A protein surface built largely from alanine, valine, glycine and proline offers few side chains for hydrogen bonds or salt bridges, so how does a binder get a specific grip on it? That is the problem posed by this site on a bacterial sugar kinase, approached here with a 69-residue helical minibinder. All structures, and every gain or loss in binding, are computed predictions that no experiment has checked.

Target sequence: MERAVLVTKPTAWEELLVRFGTHGQARFWLERAGEDVDAIEAEHERYHTALGAVRRQIPGELRVQVLGRDLLPQYRFDASDVVVVLGPDGLVVNAAKYLAGQPVVAINPDPESIEGVLLPVEIDQASRAIARAVRHDAALRAISMAEAMTSDGQRLLAMNDLYIGARTHVSSRYTLDHGGRSERHSSSGVIVSTGAGSTGWLRSVIAGARGVAVACGGAVPLAPEDVRFAWDAEKLVFAVREPFPSVASGAEVVWGEVTRRAPLRLTSHMAEGGAIFGDGVEADFLPFRRGVSVTVGVSAQKTWLVTP

Starting binder: GRSRDDFIRSAAWKLIIYFYLYYRAARSRAEREEAERAARDLFERAARRFGGADADELFEYFLRIIRFS

Backbone model:
Amino acid sequence: MERAVLVTKPTAWEELLVRFGTHGQARFWLERAGEDVDAIEAEHERYHTALGAVRRQIPGELRVQVLGRDLLPQYRFDASDVVVVLGPDGLVVNAAKYLAGQPVVAINPDPESIEGVLLPVEIDQASRAIARAVRHDAALRAISMAEAMTSDGQRLLAMNDLYIGARTHVSSRYTLDHGGRSERHSSSGVIVSTGAGSTGWLRSVIAGARGVAVACGGAVPLAPEDVRFAWDAEKLVFAVREPFPSVASGAEVVWGEVTRRAPLRLTSHMAEGGAIFGDGVEADFLPFRRGVSVTVGVSAQKTWLVTP
Amino acid sequence: GRSRDDFIRSAAWKLIIYFYLYYRAARSRAEREEAERAARDLFERAARRFGGADADELFEYFLRIIRFS
Repeated sequence: MERAVLVTKPTAWEELLVRFGTHGQARFWLERAGEDVDAIEAEHERYHTALGAVRRQIPGELRVQVLGRDLLPQYRFDASDVVVVLGPDGLVVNAAKYLAGQPVVAINPDPESIEGVLLPVEIDQASRAIARAVRHDAALRAISMAEAMTSDGQRLLAMNDLYIGARTHVSSRYTLDHGGRSERHSSSGVIVSTGAGSTGWLRSVIAGARGVAVACGGAVPLAPEDVRFAWDAEKLVFAVREPFPSVASGAEVVWGEVTRRAPLRLTSHMAEGGAIFGDGVEADFLPFRRGVSVTVGVSAQKTWLVTP
Repeated sequence: GRSRDDFIRSAAWKLIIYFYLYYRAARSRAEREEAERAARDLFERAARRFGGADADELFEYFLRIIRFS
């Protein structure tokens, strides 16, 4: 490893300053909205204190590149990089889309305030974690990624989930192919979950179903925990949201597992407004217009998370 | 506004996914039959509570899904 890339994000305070232009205007409007501005500023100071502490722990032998979140899509990572991410979890998810096997040292900037499911390294552990990654002596946790590849040559990675469908409240229309079966759909779109994402969307579906079952006095046999699967599983799960059966559309191929032997393909029938995006980040969507196909699978590339 | 039918349809598809996963977790014929009975019972309770024939239709879709999976 010859370079450390230190990935950072703007604080909430910095984002508000961009929005409002000045400290005075930001404070004025936030106080009128009932926000605790002093707390927002304190979070900003804690983040930059953490950033300074982490930066001082990077070995002097390494070249250091500090990389803001917004520059991630434009940045070219080298195979020899160690990637250091100063939380939150969402920053790890964003950075992971642009990596190709580099070890990720993900650091929790504020353990007392942030649980940090993807942030196993504390600030005072940063030096050891980085040094072990540089020496290829770190313990790594593999995280499987979902990959969408379009027929027009575009590609998107996601750590938690992919959405495929209409960007607005109109029906999503497409043909879905999986497991040798093909079906036309009119639906609220398709969501595909990784193992790492199975504690999010899929858990939410089960929790909602339990809520309905309890309200009706019925059996509640499956807990949200029962549908989790391993972060490194070589599979994804897809579900079709609210399929609408009609003479022109079906509702039989609505759930399945995506593996190397059973890929998922959708072909768009939407003249405009179709999108593919990952991890809830709509700004980076791929167009999914009429005639475009997308193939979804488990990526050959994993996220390699350094454990302390 | 959001109609009663929209609510029932949304809840029903979550329940279909839920019971499909429960059905697939079953390790024996008896457990699969239990999952089918639990699904039928819940869809019938939902139909009574919300006042429609949609429960029978949705249960038929559930059965078709599990038989073709």

Each design is made from the best one so far, called the parent, and compared with it. Substitutions are always in the binder, and the residues they touch belong to the target.

The first design puts tryptophan in place of Leu15, in helix 1. The starting binder has no reliably modelled position on the target, so the leucine has no contacts to assign. Predicted affinity falls. The placement stays uncertain, leaving no structural explanation.

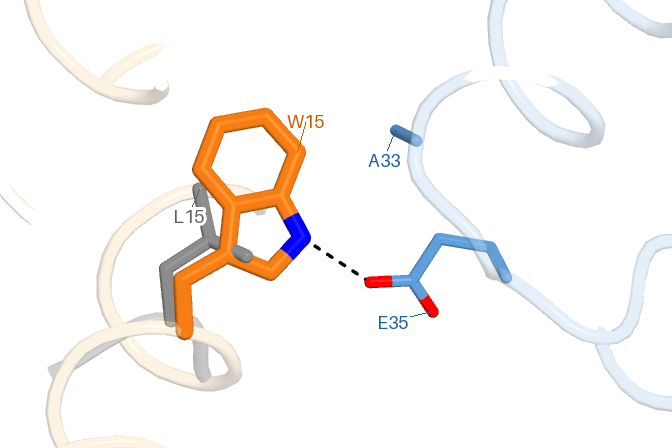
Tryptophan in place of Leu15 near target Ala33 and Glu35, with the old binder overlaid on the new pose (old side chain gray, new one orange, target residues blue). In every panel, a dashed line is a polar contact in that particular model; only those that persist from model to model count as bonds in the text.

Glutamate in place of Arg45 reverses a charge in helix 2, again at a position with no assignable contacts. This design scores below the parent. It also lacks a dependable pose, so the charge cannot be tied to any target partner.

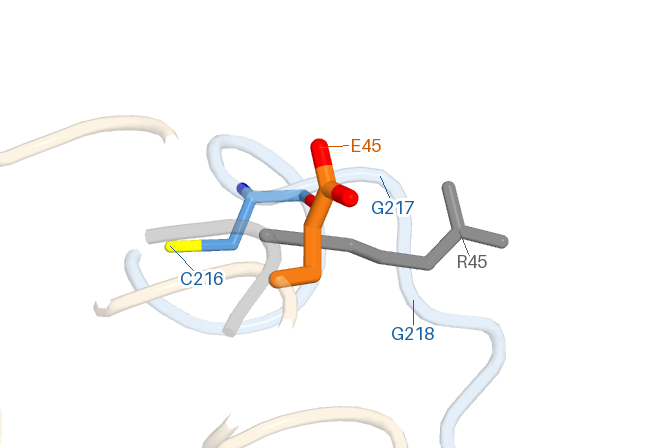
Glutamate in place of Arg45, with target Cys216, Gly217 and Gly218.

Next, phenylalanine goes in place of both Leu15 and Tyr20, neither of which has established partners. The pair is predicted to be deleterious. No clear interface emerges, and the two effects cannot be separated.

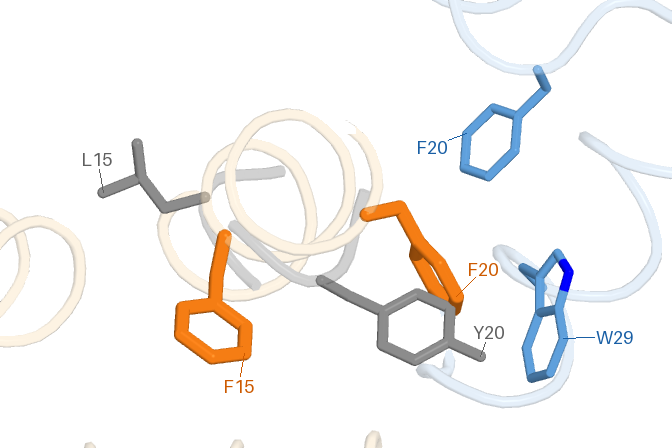
Phenylalanine in place of binder Leu15 and Tyr20, with the target's own Phe20 and Trp29, and the old binder overlaid on the new pose.

Alanine in place of Phe68 removes a ring, of unknown contacts, from the end of helix 3. Predicted affinity rises, and this design becomes the parent. The binder now has a credible pose, with Ala68 just grazing Arg181 and Glu252. Such light contact suggests that the benefit lies in removing the ring, which may fit poorly beside these charged residues.

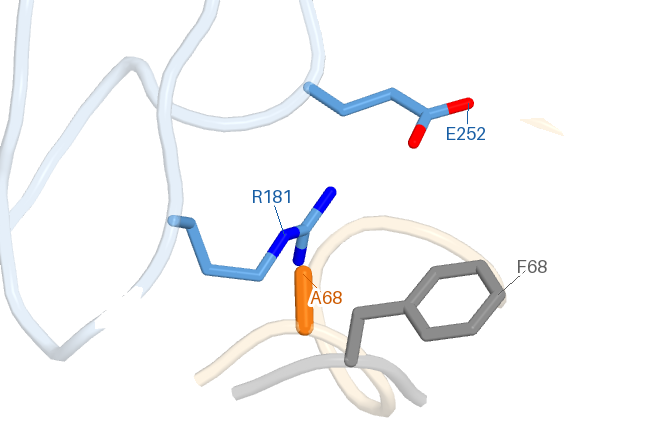
Alanine in place of Phe68, with target Arg181 and Glu252.

In this parent, Leu15 rests on Val212 and Ala213 of a target helix. With serine in place of Leu15, predicted affinity falls sharply. The pose is no longer reliable, probably because a small polar side chain cannot cover this nonpolar patch. As tryptophan also fares poorly here, fit seems to matter as well as hydrophobicity.

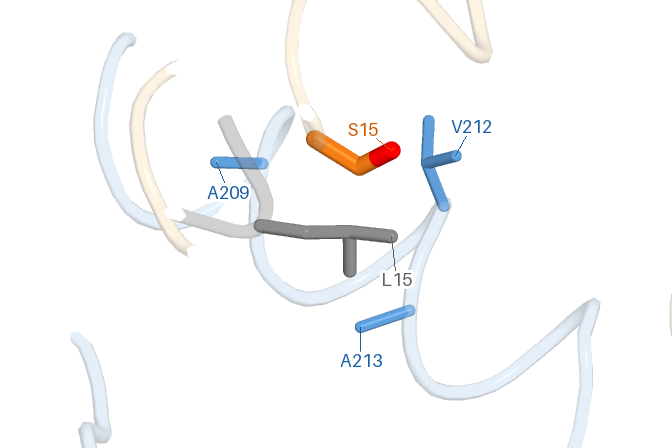
Serine in place of Leu15, with target Ala209, Val212 and Ala213.

The following design has alanine in place of Arg2, which has no lasting target contact, and leucine in place of Arg45, which lies against Cys216 and Gly217. It is expected to be a weaker binder, and its placement becomes uncertain. Either change could be responsible, although the earlier glutamate result hints that arginine's long chain and polar tip suit position 45.

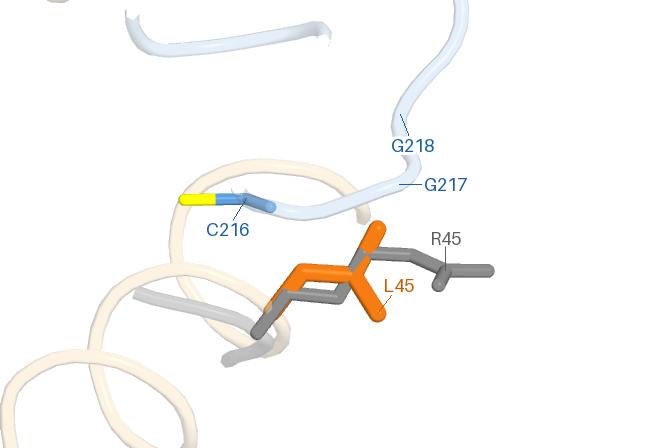
Leucine in place of Arg45, with target Cys216, Gly217 and Gly218.

Arg49, in helix 2, hydrogen-bonds to the backbone of Ala215. Tyrosine in place of Arg49 is predicted to be neutral, so the parent stays. The ring leans on Ala215 and Cys216, while binder Arg45 gains a hydrogen bond to the Gly217 backbone. These contacts may simply offset those lost.

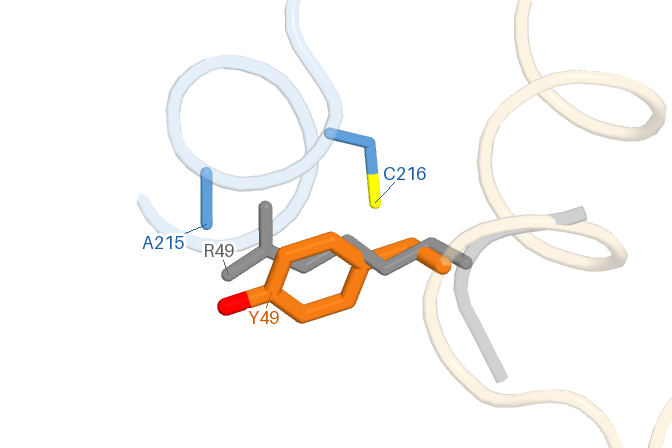
Tyrosine in place of Arg49, with target Ala215 and Cys216.

Methionine in place of Ala25 lengthens a helix 1 side chain that makes no steady contact with the target. This design scores far above the parent and replaces it. Met25 reaches Leu222 and Val227, and binder Trp13 and Leu15 shift their contacts. The flexible, nonpolar chain probably buries hydrophobic surface that alanine is too short to cover.

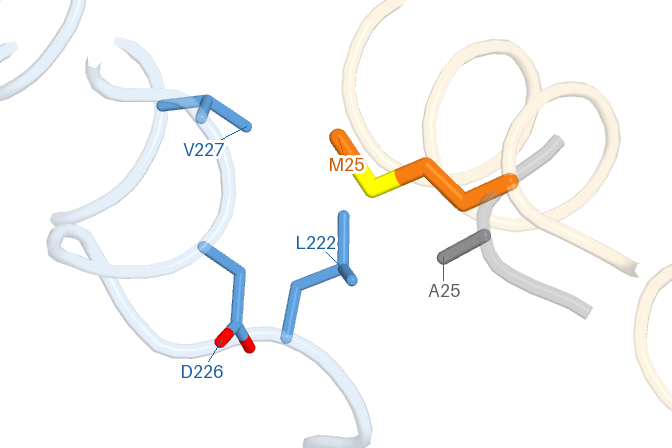
Methionine in place of Ala25, with target Leu222, Asp226 and Val227.

Asparagine in place of Ser10 is paired with tyrosine in place of Leu15. The serine only brushes Glu242, while the leucine now sits on Ala209 and Val212. The design is expected to be a much weaker binder, and no dependable pose remains. Asparagine may contribute, but every aromatic residue tried at position 15 has accompanied a decline, suggesting that rings fit badly against this helix.

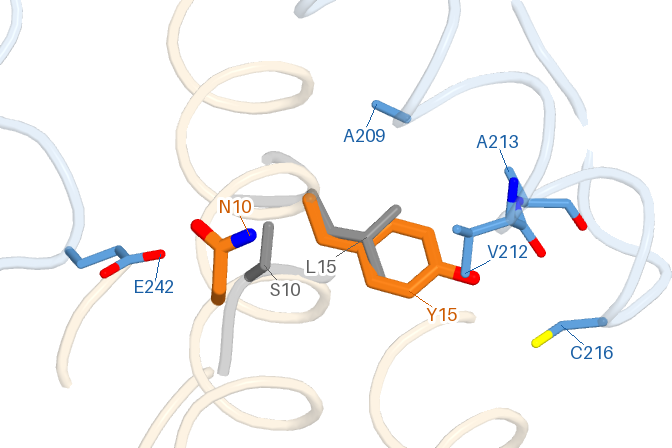
Tyrosine in place of Leu15 and asparagine in place of Ser10, with target Ala209, Val212, Ala213, Cys216 and Glu242.

Tyr18 lies across Ile206, Ala209, Arg210, Pro221 and Leu222, and hydrogen-bonds to the Leu222 backbone. With valine in place of Tyr18, predicted affinity is essentially unchanged, and tyrosine is retained. Valine gives up the hydrogen bond but touches Ile206, Ala209, Val220 and Leu222. That nonpolar contact may be enough, a reminder that a well-connected residue can still be replaceable.

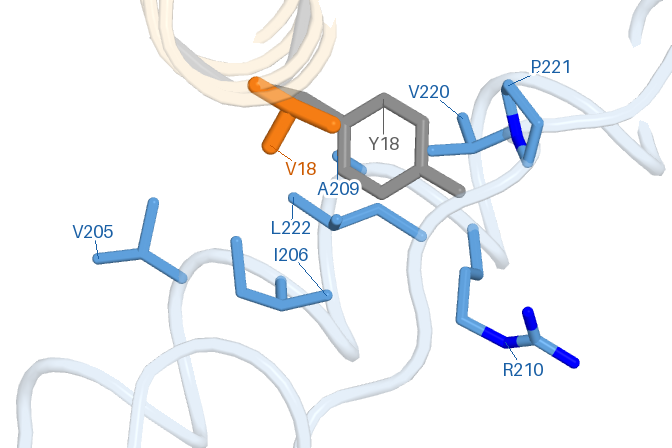
Valine in place of Tyr18, with target Ile206, Ala209, Arg210, Val220, Pro221 and Leu222.

Leucine then goes in place of both Tyr20, which rests on Trp255, and Tyr22, which covers Pro221 and Leu222. The result scores below the parent. Leu20 still meets Trp255, but binder Leu22 reaches only Pro221. Flat rings pack well against proline and tryptophan, so lost aromatic surface is a plausible cause, though neither position is tested alone.

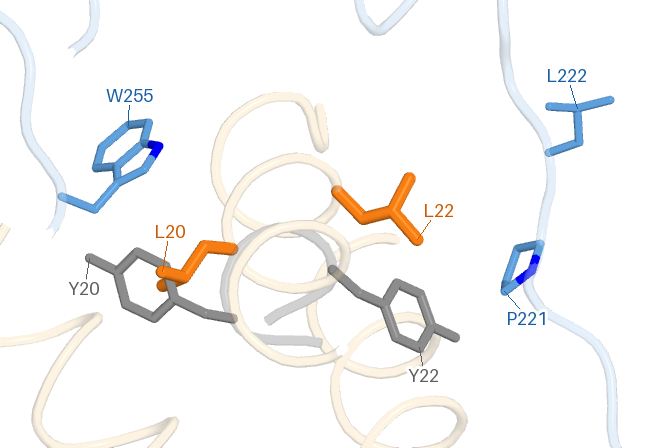
Leucine in place of Tyr20 and Tyr22, with target Pro221, Leu222 and Trp255.

Threonine in place of Leu42 shortens a helix 2 side chain that touches Ala213 and Cys216. The substitution is predicted to be beneficial and is carried forward. Thr42 sits against Gly218, while binder Arg9 and Trp13 gain hydrogen bonds to the backbones of Glu242 and Pro243. A smaller, partly polar residue may suit the exposed glycine loop and let the whole binder settle differently.

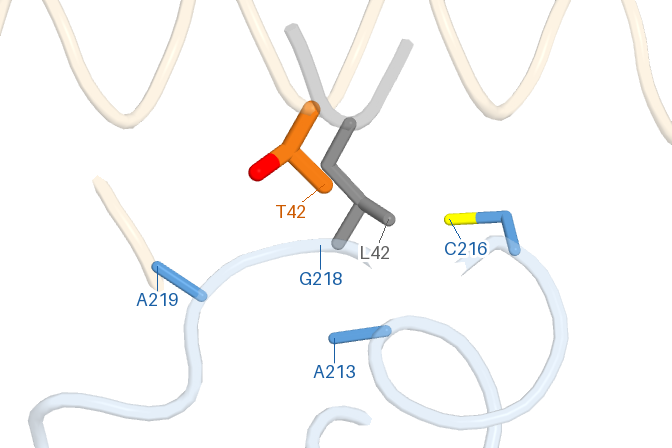
Threonine in place of Leu42, with target Ala213, Cys216, Gly218 and Ala219.

Another design combines tyrosine in place of Phe19, which contacts Pro221, with lysine in place of Arg49, now lying on Cys216. Predicted affinity rises, and both enter the parent. Tyr19 packs against Ala213 and hydrogen-bonds to the Ala219 backbone, while Lys49 touches Ala215 and bonds to its backbone. Both can donate hydrogen bonds to exposed carbonyls, which may explain the gain, but their shares are unknown.

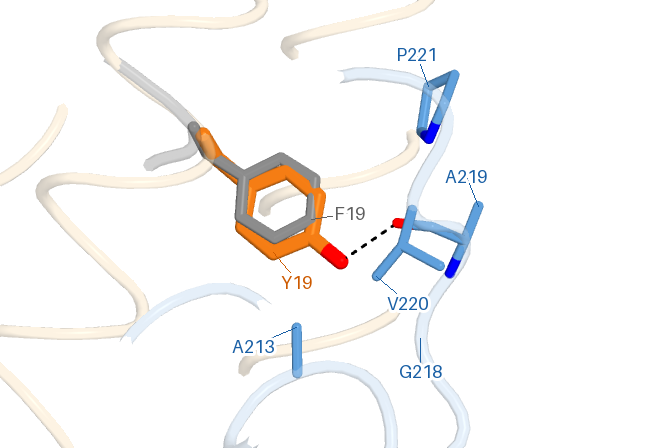
Tyrosine in place of Phe19, with target Ala213, Gly218, Ala219, Val220 and Pro221.

Phenylalanine in place of Ile17 comes with glutamine in place of Tyr61. The isoleucine touches Trp255, and the tyrosine, in helix 3, rests on Pro245 and Ala251. This design is expected to be a stronger binder and takes over as parent. Phe17 spans Ala239 and Trp255, and Gln61 hydrogen-bonds to the Ala251 backbone. Fuller coverage of the target's strands may help, although the pairing prevents crediting either change.

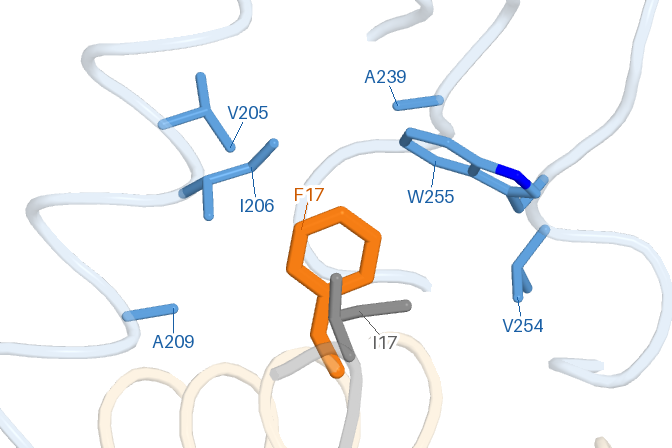
Phenylalanine in place of Ile17, with target Val205, Ile206, Ala209, Ala239, Val254 and Trp255.

Arg9, early in helix 1, lies against Phe244. Glutamine in place of Arg9 scores about level with the parent and is not adopted. It makes no persistent target contact, so the arginine's contact with the ring probably adds little.

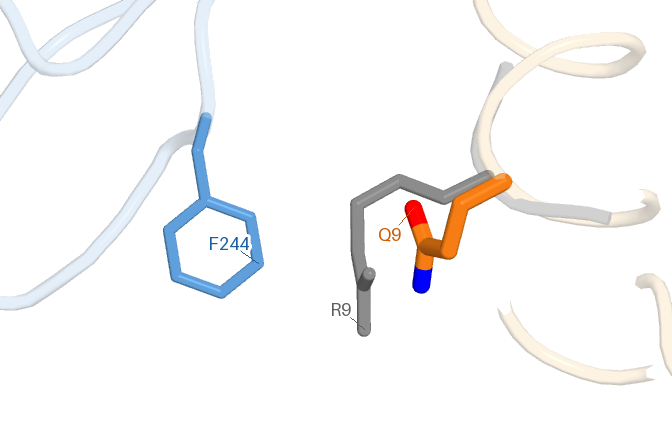
Glutamine in place of Arg9, with target Phe244.

Lysine in place of Gln61 exchanges the amide that bonds to the Ala251 backbone for a positive charge. The change is predicted to be neutral, and glutamine stays. Lys61 finds no steady partner, even with Glu252 nearby. The hydrogen bond thus seems dispensable, which suggests that the earlier gain owes more to Phe17 or to the removal of Tyr61.

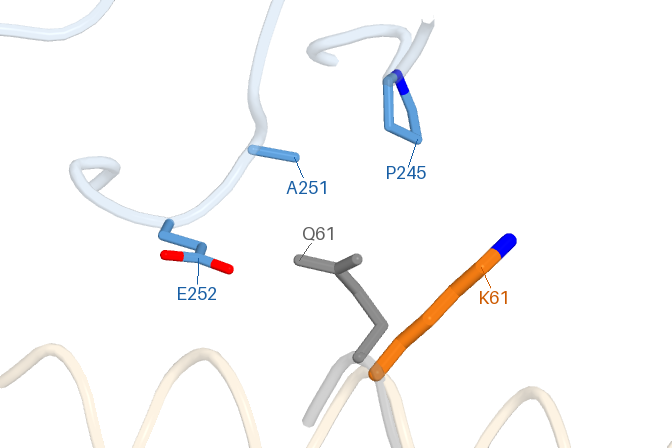
Lysine in place of Gln61, with target Pro245, Ala251 and Glu252.

The best design overall carries Phe17, Tyr19, Met25, Thr42, Lys49, Gln61 and Ala68. It scores far above the start and has a confidently modelled interface.

Final binder: GRSRDDFIRSAAWKLIFYYYLYYRMARSRAEREEAERAARDTFERAARKFGGADADELFEQFLRIIRAS

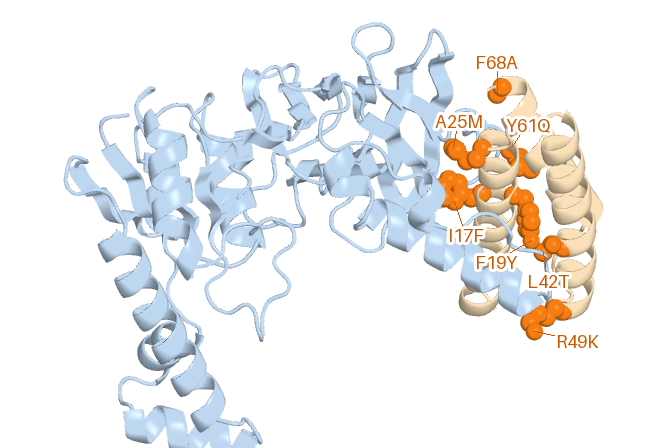
The final complex, with the target pale blue, the binder pale orange and side chains that differ from the start as orange spheres.

The predictions favor a binder whose first helix lays well-fitted nonpolar side chains across the site. The clearest preferences are for methionine at binder position 25, reaching target Leu222, Val227 and Trp255, and leucine at 15, against Val212, Ala213 and Cys216. Trp13 covers target Glu242, Pro243 and Val254. Aromatic residues at 17, 19, 20 and 22 are favored on the weaker evidence of paired substitutions, while 18 accepts tyrosine or valine.

Along the target loop around Gly218, the predictions favor threonine at binder position 42 and arginine at 45, and at the end of helix 3 they favor a small residue at 68. Positions 9, 49 and 61 tolerate the polar or aromatic alternatives tried. The choices to avoid are serine or a ring at 15, glutamate at 45, phenylalanine at 68, and leucine at 20 and 22 together.